# Reading a nanobody interface on a glutaredoxin, one replacement at a time

The nanobody covers a patch of a glutaredoxin from Nitrospirota in which helix residues supply most of the contacts and strand residues form a second edge. The patch is mixed in character: an exposed tryptophan and a leucine give it greasy ground, while acidic and basic side chains sit close by. Glutaredoxins are small proteins that help control the redox state of thiols in cells.

Everything here is computed: the structures are models, and "better" or "worse" reflects a predicted interface score, not a measured affinity.

Target sequence: MTRGNTRKIKLYTLSTCPMCNSLKRRLRAMDMEFETIDVDLLDSGEQWLATKELKRCNPDATYPTMVIEEVVLDFSETNLIDSLADIKPDKENQ

Starting nanobody: QVQLVESGGGVVQAGGSLRLSCAASGSIFSIKAMAWYRQAPGNVRRLVAAIDSDGGDTNYEDSVRGRFTISRDNAENTVSLQMNSLKPEDTAIYYCNVYSRGESGWGLRTSWGQGTQVTVSS

This is the structural model for those sequences.
């Protein structure tokens, strides 16, 4: 049995940031699953690593930042082609 | 799960050197960074040095910069801490620590070693 794509939502936040807390409440009210990373609550090593990861996605390292990752769990020709079409939508009609 | 085994602690005179080693096993491909922390008696555990898994970037506590060197052996999944010019205030239990990606998608996960005692006598 093949399984489609898995979508993972990561939210980089500060625990004291009102906008960050408002966004968390909205996502929970929409019954969305997401990972929260309160960078200011991490120890020094975790904070260092989390900041490096955040900057790879958002070089300005602003808060909040939402990262949406999509992972293909199973291969199927249909799933792969659909994913490529989203990346290259200007494929010729010929 | 990642399992960690520290070694290399001991007693040394001030000005001396020690090399700590930490071998990681288990789900090692999920490791994002490895680090050393230390805990002096009556104090909280504090970061000493960290090294990331892909770029070799390092981060050091100010008090050890220039004296300690963290390094990683890619083939052995081992992180080492070379500690030179040791001072009595470096006396602590040193813990190996790894940061890894959780399988369930929940954040960075941490694993800790058992700790190894370093004692620097004056």
């Amino acid at each position: 049995m093949t399984r489609g794509n898995t979508r993972k939502i990561k939210l980089y936040t500060l625990s004291t940031c009102p906008m960050c807390n408002s966004l968390k409440r909205r996502l929970r009210a929409m019954d969305m699953e997401f990972e929260t990373i309160d960078v200011d609550l991490l120890d020094s090593g975790e904070q260092w690593l989390a900041t490096k990861e955040l900057k790879r996605c958002n070089p300005d390292a602003t808060y909040p930042t939402m990262v949406i990752e999509e992972v293909v769990l199973d291969f199927s020709e249909t799933n792969l082609i659909d994913s490529l079409a989203d990346i290259k939508p200007d494929k010729e009609n010929q | 799960q990642v399992q960690l085994v520290e070694s290399g602690g001991g007693v040394v005179q001030a000005g001396g050197s020690l090399r700590l080693s930490c071998a990681a096993s288990g789900s090692i491909f999920s490791i994002k960074a490895m680090a050393w922390y230390r805990q002096a008696p009556g104090n909280v555990r504090r970061l000493v040095a960290a090294i990331d898994s892909d770029g070799g970037d390092t981060n050091y506590e100010d008090s050890v910069r220039g004296r300690f060197t963290i390094s990683r052996d890619n083939a052995e999944n081992t992180v080492s801490l070379q500690m030179n010019s040791l001072k009595p205030e470096d006396t602590a239990i040193y813990y190996c620590n790894v940061y890894s990606r959780g399988e369930s998608g929940w954040g960075l996960r941490t694993s800790w070693g058992q700790g190894t005692q370093v004692t620097v006598s004056s």

Numbering runs sequentially along each chain, so it differs from standard antibody schemes. On the target, the helix side includes Ser44, Gly45, Glu46, Trp48, Leu49, Lys52 and Arg56; the strand side includes Lys10, Leu11, Tyr12, Glu35, Thr36 and Ile37; Asp43 lies in a loop. The nanobody's CDR2 sits over Trp48 and Lys52, and its CDR3 reaches from Glu46 to the strands. Each round tests replacements on the working design, the best so far.

## Gly107Arg

Gly107, in CDR3, has no side chain to offer, but its backbone hydrogen-bonds to target Glu35. What does a long, positively charged side chain do here?

Prediction: the variant scores above the starting design, and Arg107 is carried forward. The arginine forms a salt bridge with target Glu46 and packs against Leu42. Nearby, the binder's Trp106 gains contact with Leu11 and Tyr12. Opposite charges meeting at Glu46 probably help.

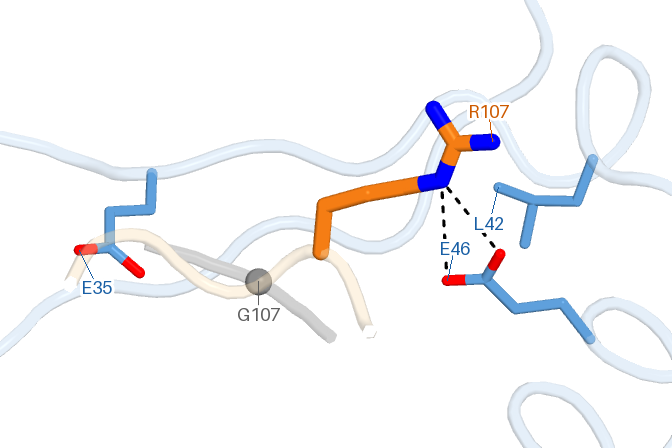
Gly107Arg in close-up, with the old side chain in gray, the new one in orange and target residues Glu35, Leu42 and Glu46 in blue. These views use one predicted model apiece and draw its polar contacts as dashes; a bond that most other predictions lack is treated as absent in the text.

## Asp57Leu

Asp57, in CDR2, forms a salt bridge with target Lys52 and also packs on Trp48. Can a greasy side chain of similar size take its place?

Prediction: this one scores below the working design, which stays unchanged. Leu57 still packs on both Trp48 and Lys52, but the salt bridge is gone. The lost charge pairing is the likely cost.

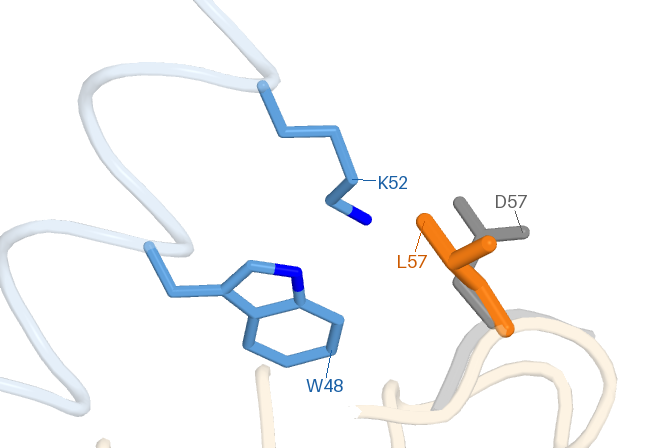
Asp57Leu beside target residues Trp48 and Lys52.

## Asp52Tyr

Asp52 is another CDR2 acid, packing on target Trp48 and paired with Lys52. Would an aromatic ring suit this spot as well?

Prediction: far below the working design, so Asp52 stays. The model does not place this variant with confidence, which leaves no new contacts to interpret. Removing a negative charge that faces Lys52 may be part of the problem.

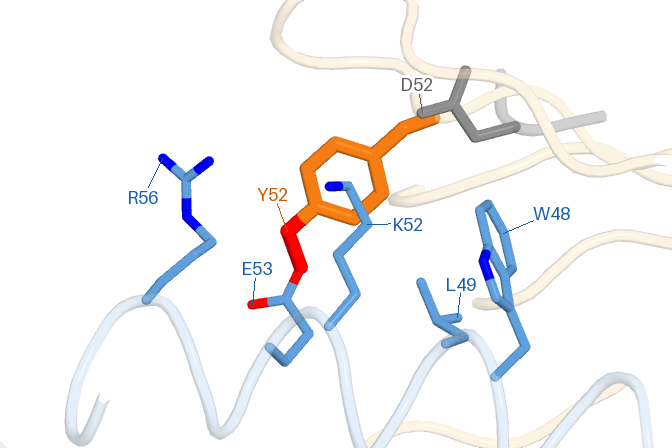
Asp52Tyr near target residues Trp48, Leu49, Lys52, Glu53 and Arg56.

## Asn59Asp with Leu108Val

Asn59, in CDR2, packs on target Trp48. Leu108, in CDR3, packs on Glu46 and hydrogen-bonds to it through its backbone. How does the interface respond to an added acid at one position and a shorter greasy side chain at the other?

Prediction: the pair scores far below the working design, and neither replacement is kept. No reliable placement emerges, so the contacts cannot explain the drop or show which change matters more.

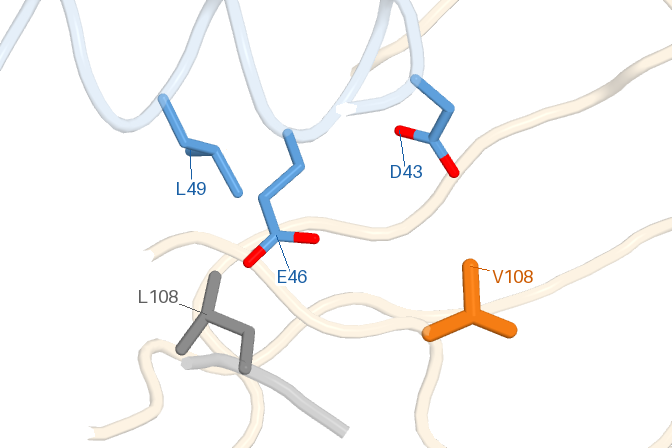
Leu108Val laid onto the earlier design's pose, with target residues Asp43, Glu46 and Leu49.

## Asp57Trp

Position 57 comes up again, with Asp57 still packing on target Trp48 and bridging to Lys52. Does a large aromatic side chain do better than the acid?

Prediction: the score lands far below that of the working design, and Asp57 remains. The model is not confident where this variant sits. Like leucine, tryptophan cannot supply the negative charge that pairs with Lys52, a plausible shared weakness.

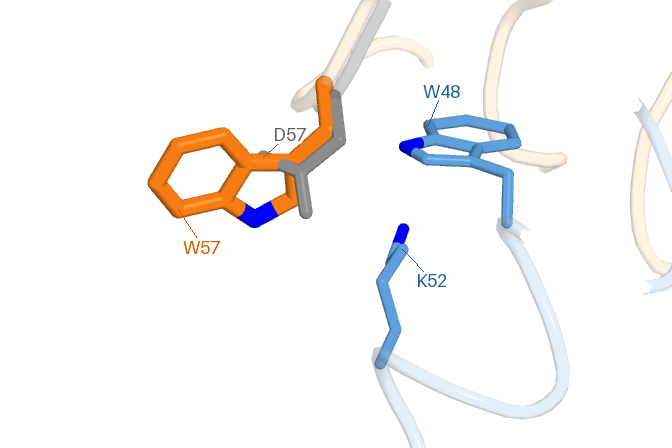
Asp57Trp laid onto the earlier design's pose, with target residues Trp48 and Lys52.

## Ala50Phe with Leu108Tyr

Ala50, in CDR2, makes a small contact with target Trp48, while Leu108 packs on Glu46 and holds it with a backbone hydrogen bond. What follows when both side chains become aromatic?

Prediction: together they score below the working design and are dropped. Phe50 reaches Gly45, Trp48 and Leu49, and Tyr108 packs on Glu46 and Leu49. However, the backbone hydrogen bond from position 108 disappears, as does Arg107's packing on Leu42. Those losses may outweigh the wider contact, though the two replacements cannot be separated.

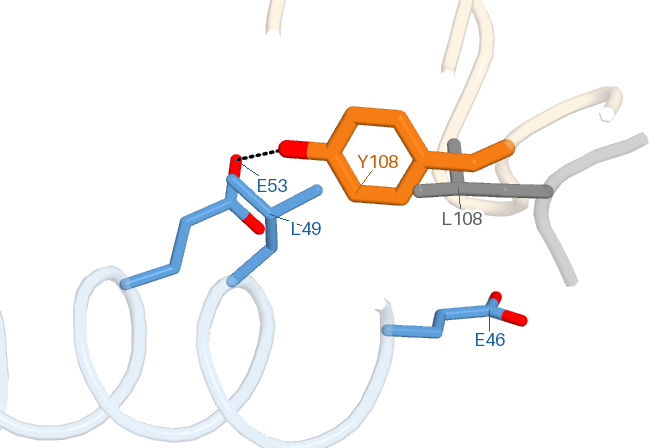
Leu108Tyr with target residues Glu46, Leu49 and Glu53.

## Asn59Tyr with Tyr99Asn

Asn59 packs on target Trp48. Tyr99, in CDR3, hydrogen-bonds to Asp43 and packs on Asp43, Gly45, Glu46 and Leu49. Can a tyrosine at 59 make up for one removed from 99?

Prediction: the exchange scores below the working design, so both original residues stay. Tyr59 packs on Ser44, Gly45 and Trp48 and hydrogen-bonds to Ser44 and the backbone of Gly45, but Asn99 has no steady contact with the target. The nanobody also settles in a different pose. Losing the broad contact of Tyr99 is a likely factor, not an isolated one.

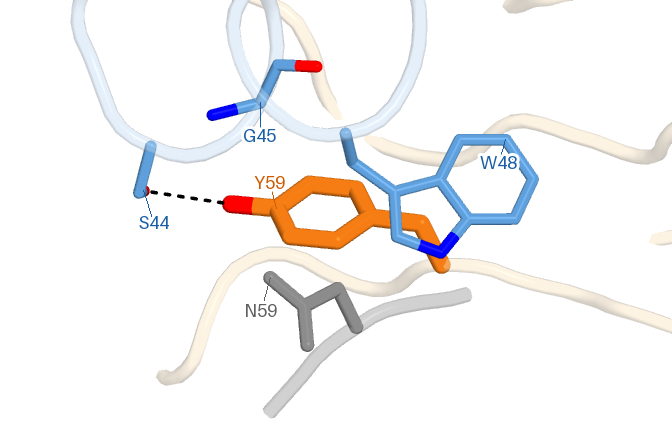
Asn59Tyr with target residues Ser44, Gly45 and Trp48.

## Ala33Gly with Trp106Phe

Ala33, in CDR1, packs on target Leu49. Trp106, in CDR3, covers the strand side: Lys10, Leu11, Tyr12, Glu35, Thr36 and Ile37. What happens when both side chains are trimmed?

Prediction: the pair scores above the working design, and Gly33 and Phe106 join Arg107. Phe106 keeps contact with all six strand residues, while Gly33 only grazes Leu49. The binder's Leu47 also picks up packing on Gly45. These modest shifts do not fully explain the gain, and the round cannot assign it to either replacement.

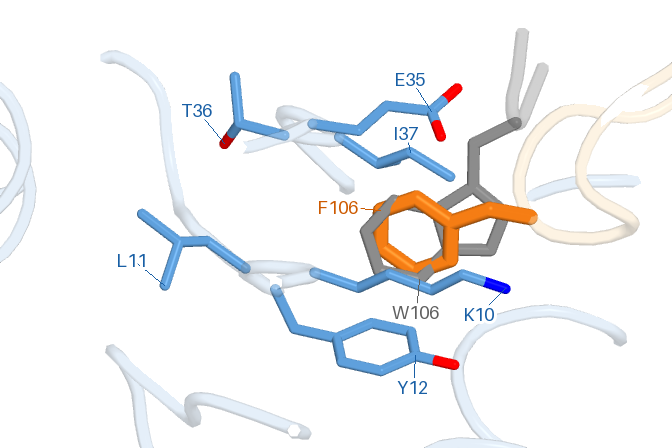
Trp106Phe over target residues Lys10, Leu11, Tyr12, Glu35, Thr36 and Ile37.

## Arg107Phe with Leu108Trp

In the current model, Arg107 makes only light contact with target Ile37 and Glu46. Leu108 packs on Glu46 and Leu49, with its backbone hydrogen-bonded to Glu46. Do two neighboring aromatics improve this stretch of CDR3?

Prediction: far below the working design, so Arg107 and Leu108 are retained. Phe107 finds no steady partner on the target, and Trp108 has just a slight contact with Glu46. The backbone hydrogen bond is lost too. Weaker contact across this stretch fits the drop, but the round does not divide the blame.

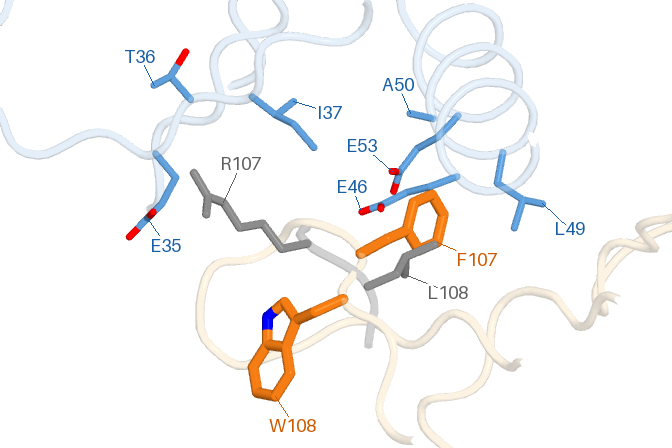
Arg107Phe and Leu108Trp near target residues Glu35, Thr36, Ile37, Glu46, Leu49, Ala50 and Glu53.

## Gly55Asp

Gly55, in CDR2, has no steady contact with the target. Is there a use for a negative charge here?

Prediction: the variant scores above the working design, and Asp55 is carried forward with Gly33, Phe106 and Arg107. The new acid forms salt bridges with target Lys52 and Arg56. Because this replacement stands alone, opposite-charge pairing is a reasonable explanation for the gain.

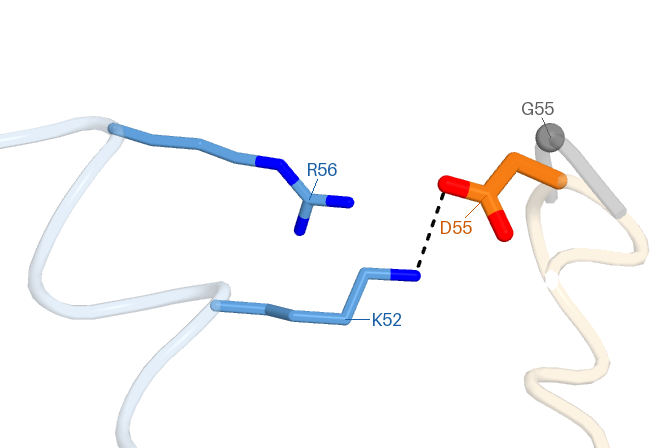
Gly55Asp beside target residues Lys52 and Arg56.

## Gly33Gln

Gly33, now part of the working design, barely meets target Leu49. Would a longer polar side chain make better use of the position?

Prediction: it scores far below the working design, and Gly33 stays. Gln33 does gain contacts, packing on Gly45 and Trp48 and hydrogen-bonding to the backbone of Gly45. Yet the binder's Tyr37 loses its hydrogen bond to Asp43, and Tyr99 no longer packs there. The bulkier side chain may disturb these neighbors.

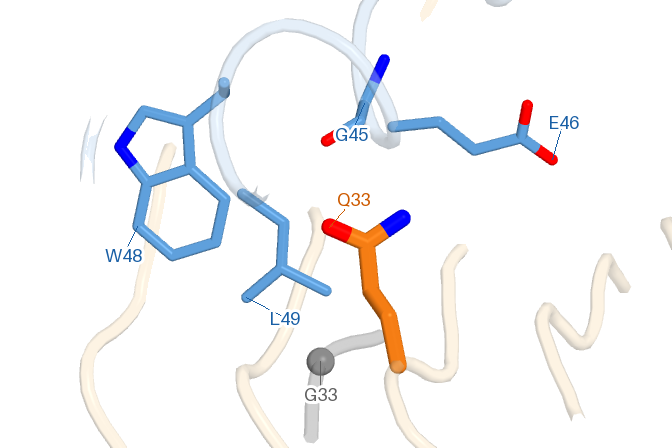
Gly33Gln with target residues Gly45, Glu46, Trp48 and Leu49.

## Ala50Asp with Tyr99Asn

Ala50 packs on target Trp48. Tyr99 packs on Asp43, Gly45, Glu46 and Leu49, and hydrogen-bonds to Asp43 and to the backbone of Glu46. How does the site take an acid at 50 and a small polar residue at 99?

Prediction: the combination scores far below the working design and is not kept. With no trustworthy placement, there are no new contacts to read. Asparagine is smaller than tyrosine and lacks its aromatic ring, which may contribute, but Ala50Asp could matter as well.

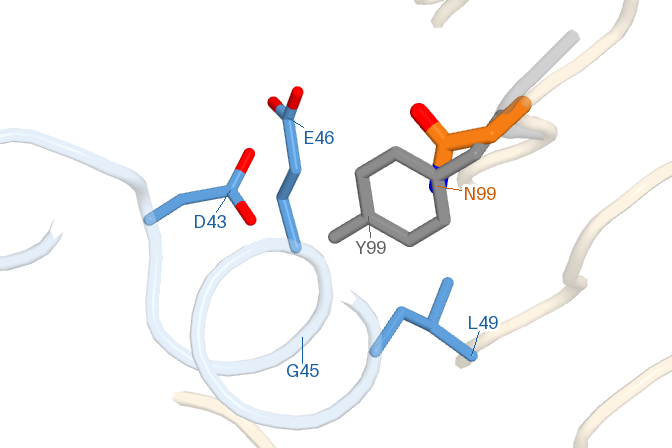
Tyr99Asn laid onto the earlier design's pose, with target residues Asp43, Gly45, Glu46 and Leu49.

## Phe29Ser with Gly102Pro

Phe29, in CDR1, and Gly102, in CDR3, both lack steady contact with the target. Do replacements away from the contact surface shift the score?

Prediction: the score is about level with that of the working design, which stays as it is. Neither new residue touches the target steadily. Some CDR3 contacts rearrange: Ser104 loses its hydrogen bonds to Lys10 and Glu35, while the backbone of Phe106 gains one to Glu35. These changes may roughly balance.

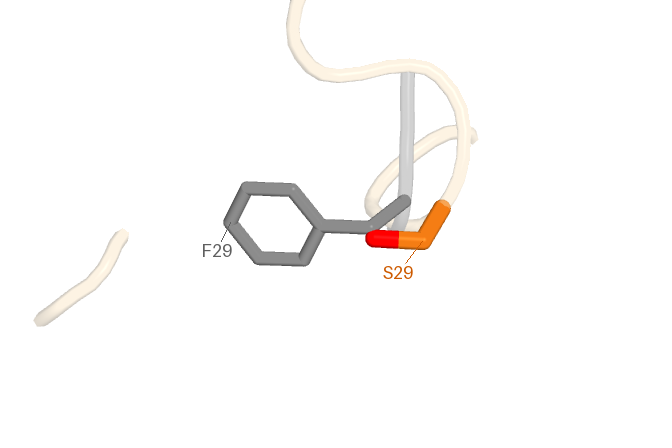
Phe29Ser, with no target residue close enough to be drawn.

## Thr110His

Thr110, near the end of CDR3, lightly touches target Asp43 and Glu46. Can histidine get more from this acidic corner?

Prediction: the variant scores below the working design, so Thr110 remains. His110 does hydrogen-bond to Asp43. Elsewhere, Tyr37 loses its hydrogen bond to the backbone of Gly45, and Asp57 loses packing on Lys52, although other contacts appear. The mixed picture does not clearly explain the result.

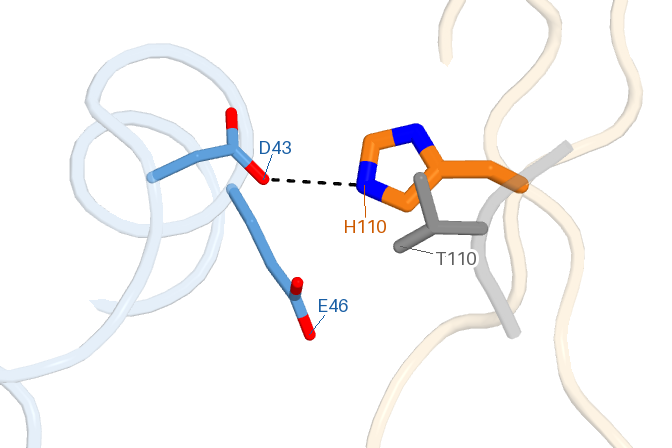
Thr110His with target residues Asp43 and Glu46.

## Asp55Phe with Tyr99Glu

Asp55 bridges to target Lys52 and Arg56. Tyr99 packs along Asp43, Gly45, Glu46 and Leu49, with hydrogen bonds to Asp43 and the backbone of Glu46. What if the acid becomes aromatic and the aromatic becomes acidic?

Prediction: far below the working design; both original residues stay. The model gives no dependable placement. Phenylalanine cannot form the salt bridges, and a glutamate at 99 would bring negative charge toward Asp43 and Glu46. Either could hurt, and the pair leaves their shares unknown.

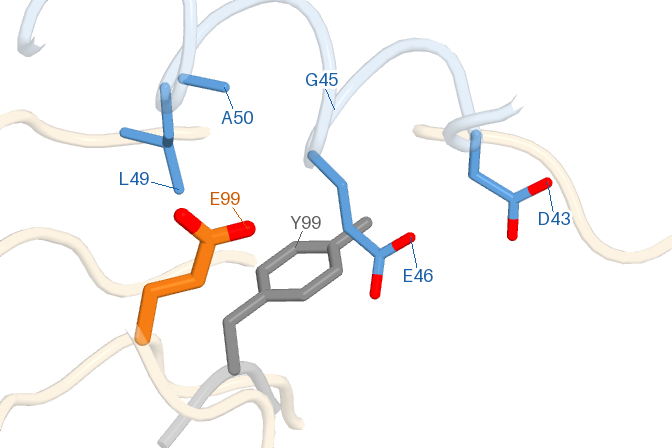
Tyr99Glu near target residues Asp43, Gly45, Glu46, Leu49 and Ala50.

## Asp57Ser with Tyr99Phe

Asp57 packs on target Trp48 and forms a salt bridge with Lys52, while Tyr99 combines broad packing with hydrogen bonds to Asp43 and the Glu46 backbone. Are smaller chemical changes at these two positions tolerated?

Prediction: the pair scores below the working design, and neither replacement is adopted. Ser57 keeps a hydrogen bond to Lys52 but not the salt bridge. Phe99 still packs on Gly45, Glu46 and Leu49, without the tyrosine's hydrogen bonds. Both sites lose polar interactions, a likely reason for the lower score.

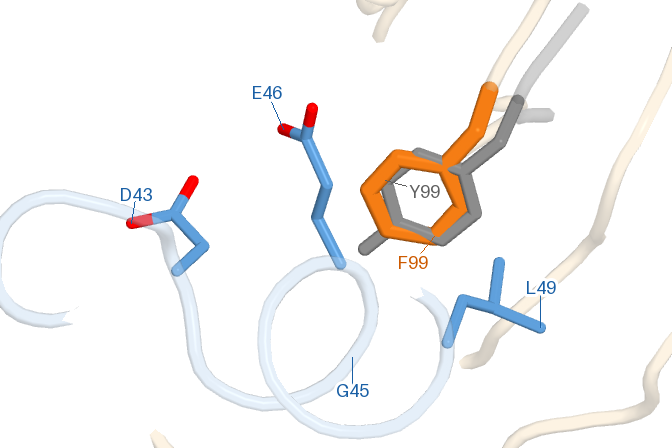
Tyr99Phe with target residues Asp43, Gly45, Glu46 and Leu49.

## The best design

The best design carries Ala33Gly, Gly55Asp, Trp106Phe and Gly107Arg. It scores far above the starting nanobody, though confidence in its predicted interface is only moderate.

Final nanobody: QVQLVESGGGVVQAGGSLRLSCAASGSIFSIKGMAWYRQAPGNVRRLVAAIDSDDGDTNYEDSVRGRFTISRDNAENTVSLQMNSLKPEDTAIYYCNVYSRGESGFRLRTSWGQGTQVTVSS

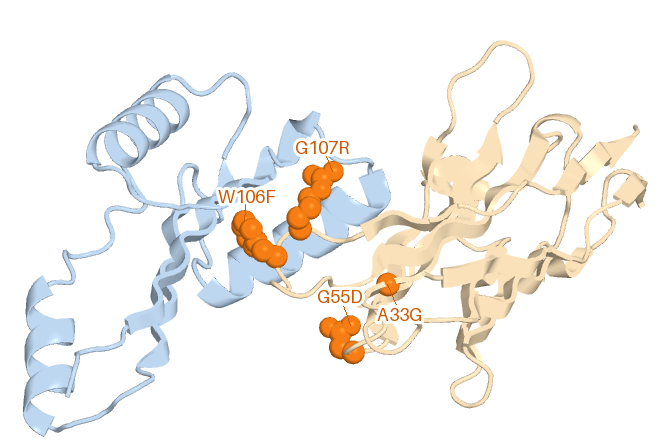
The whole final complex, with the target in pale blue, the nanobody in pale orange and the side chains that differ from the start as orange spheres.

## What this target wants from a binder

The predictions favor negative charge in CDR2, facing target Lys52 and Arg56. Asp57 is the best-tested case: leucine and tryptophan each score lower alone, and serine scores lower in a pair. Asp52 has one test, in which tyrosine fares far worse. Asp55 brings a gain by itself.

In CDR3, they favor keeping Tyr99, which joins aromatic packing to hydrogen bonds around Asp43 and Glu46. Asparagine, glutamate and phenylalanine all accompany lower scores there, but always alongside another replacement. Position 107 favors arginine over glycine, plausibly because Glu46 is nearby. Leu108 also looks worth keeping, although valine, tyrosine and tryptophan were tested only in pairs. At 106, phenylalanine can cover the strand side, but its own effect is unresolved.

Small residues suit the middle of the interface. Glutamine at 33 scores far below glycine, and both larger replacements for Ala50 belong to pairs that score lower. Asn59 and Thr110 are also better left alone on this evidence, with the tests at 59 again paired.

The broader lesson is that an added contact is not automatically an improvement. Gln33 and His110 each gain a hydrogen bond to the target, yet both score lower. On this surface, the predictions favor matching charge to charge, keeping the tyrosine's dual role, and avoiding bulk or greasy side chains that displace interactions already in place.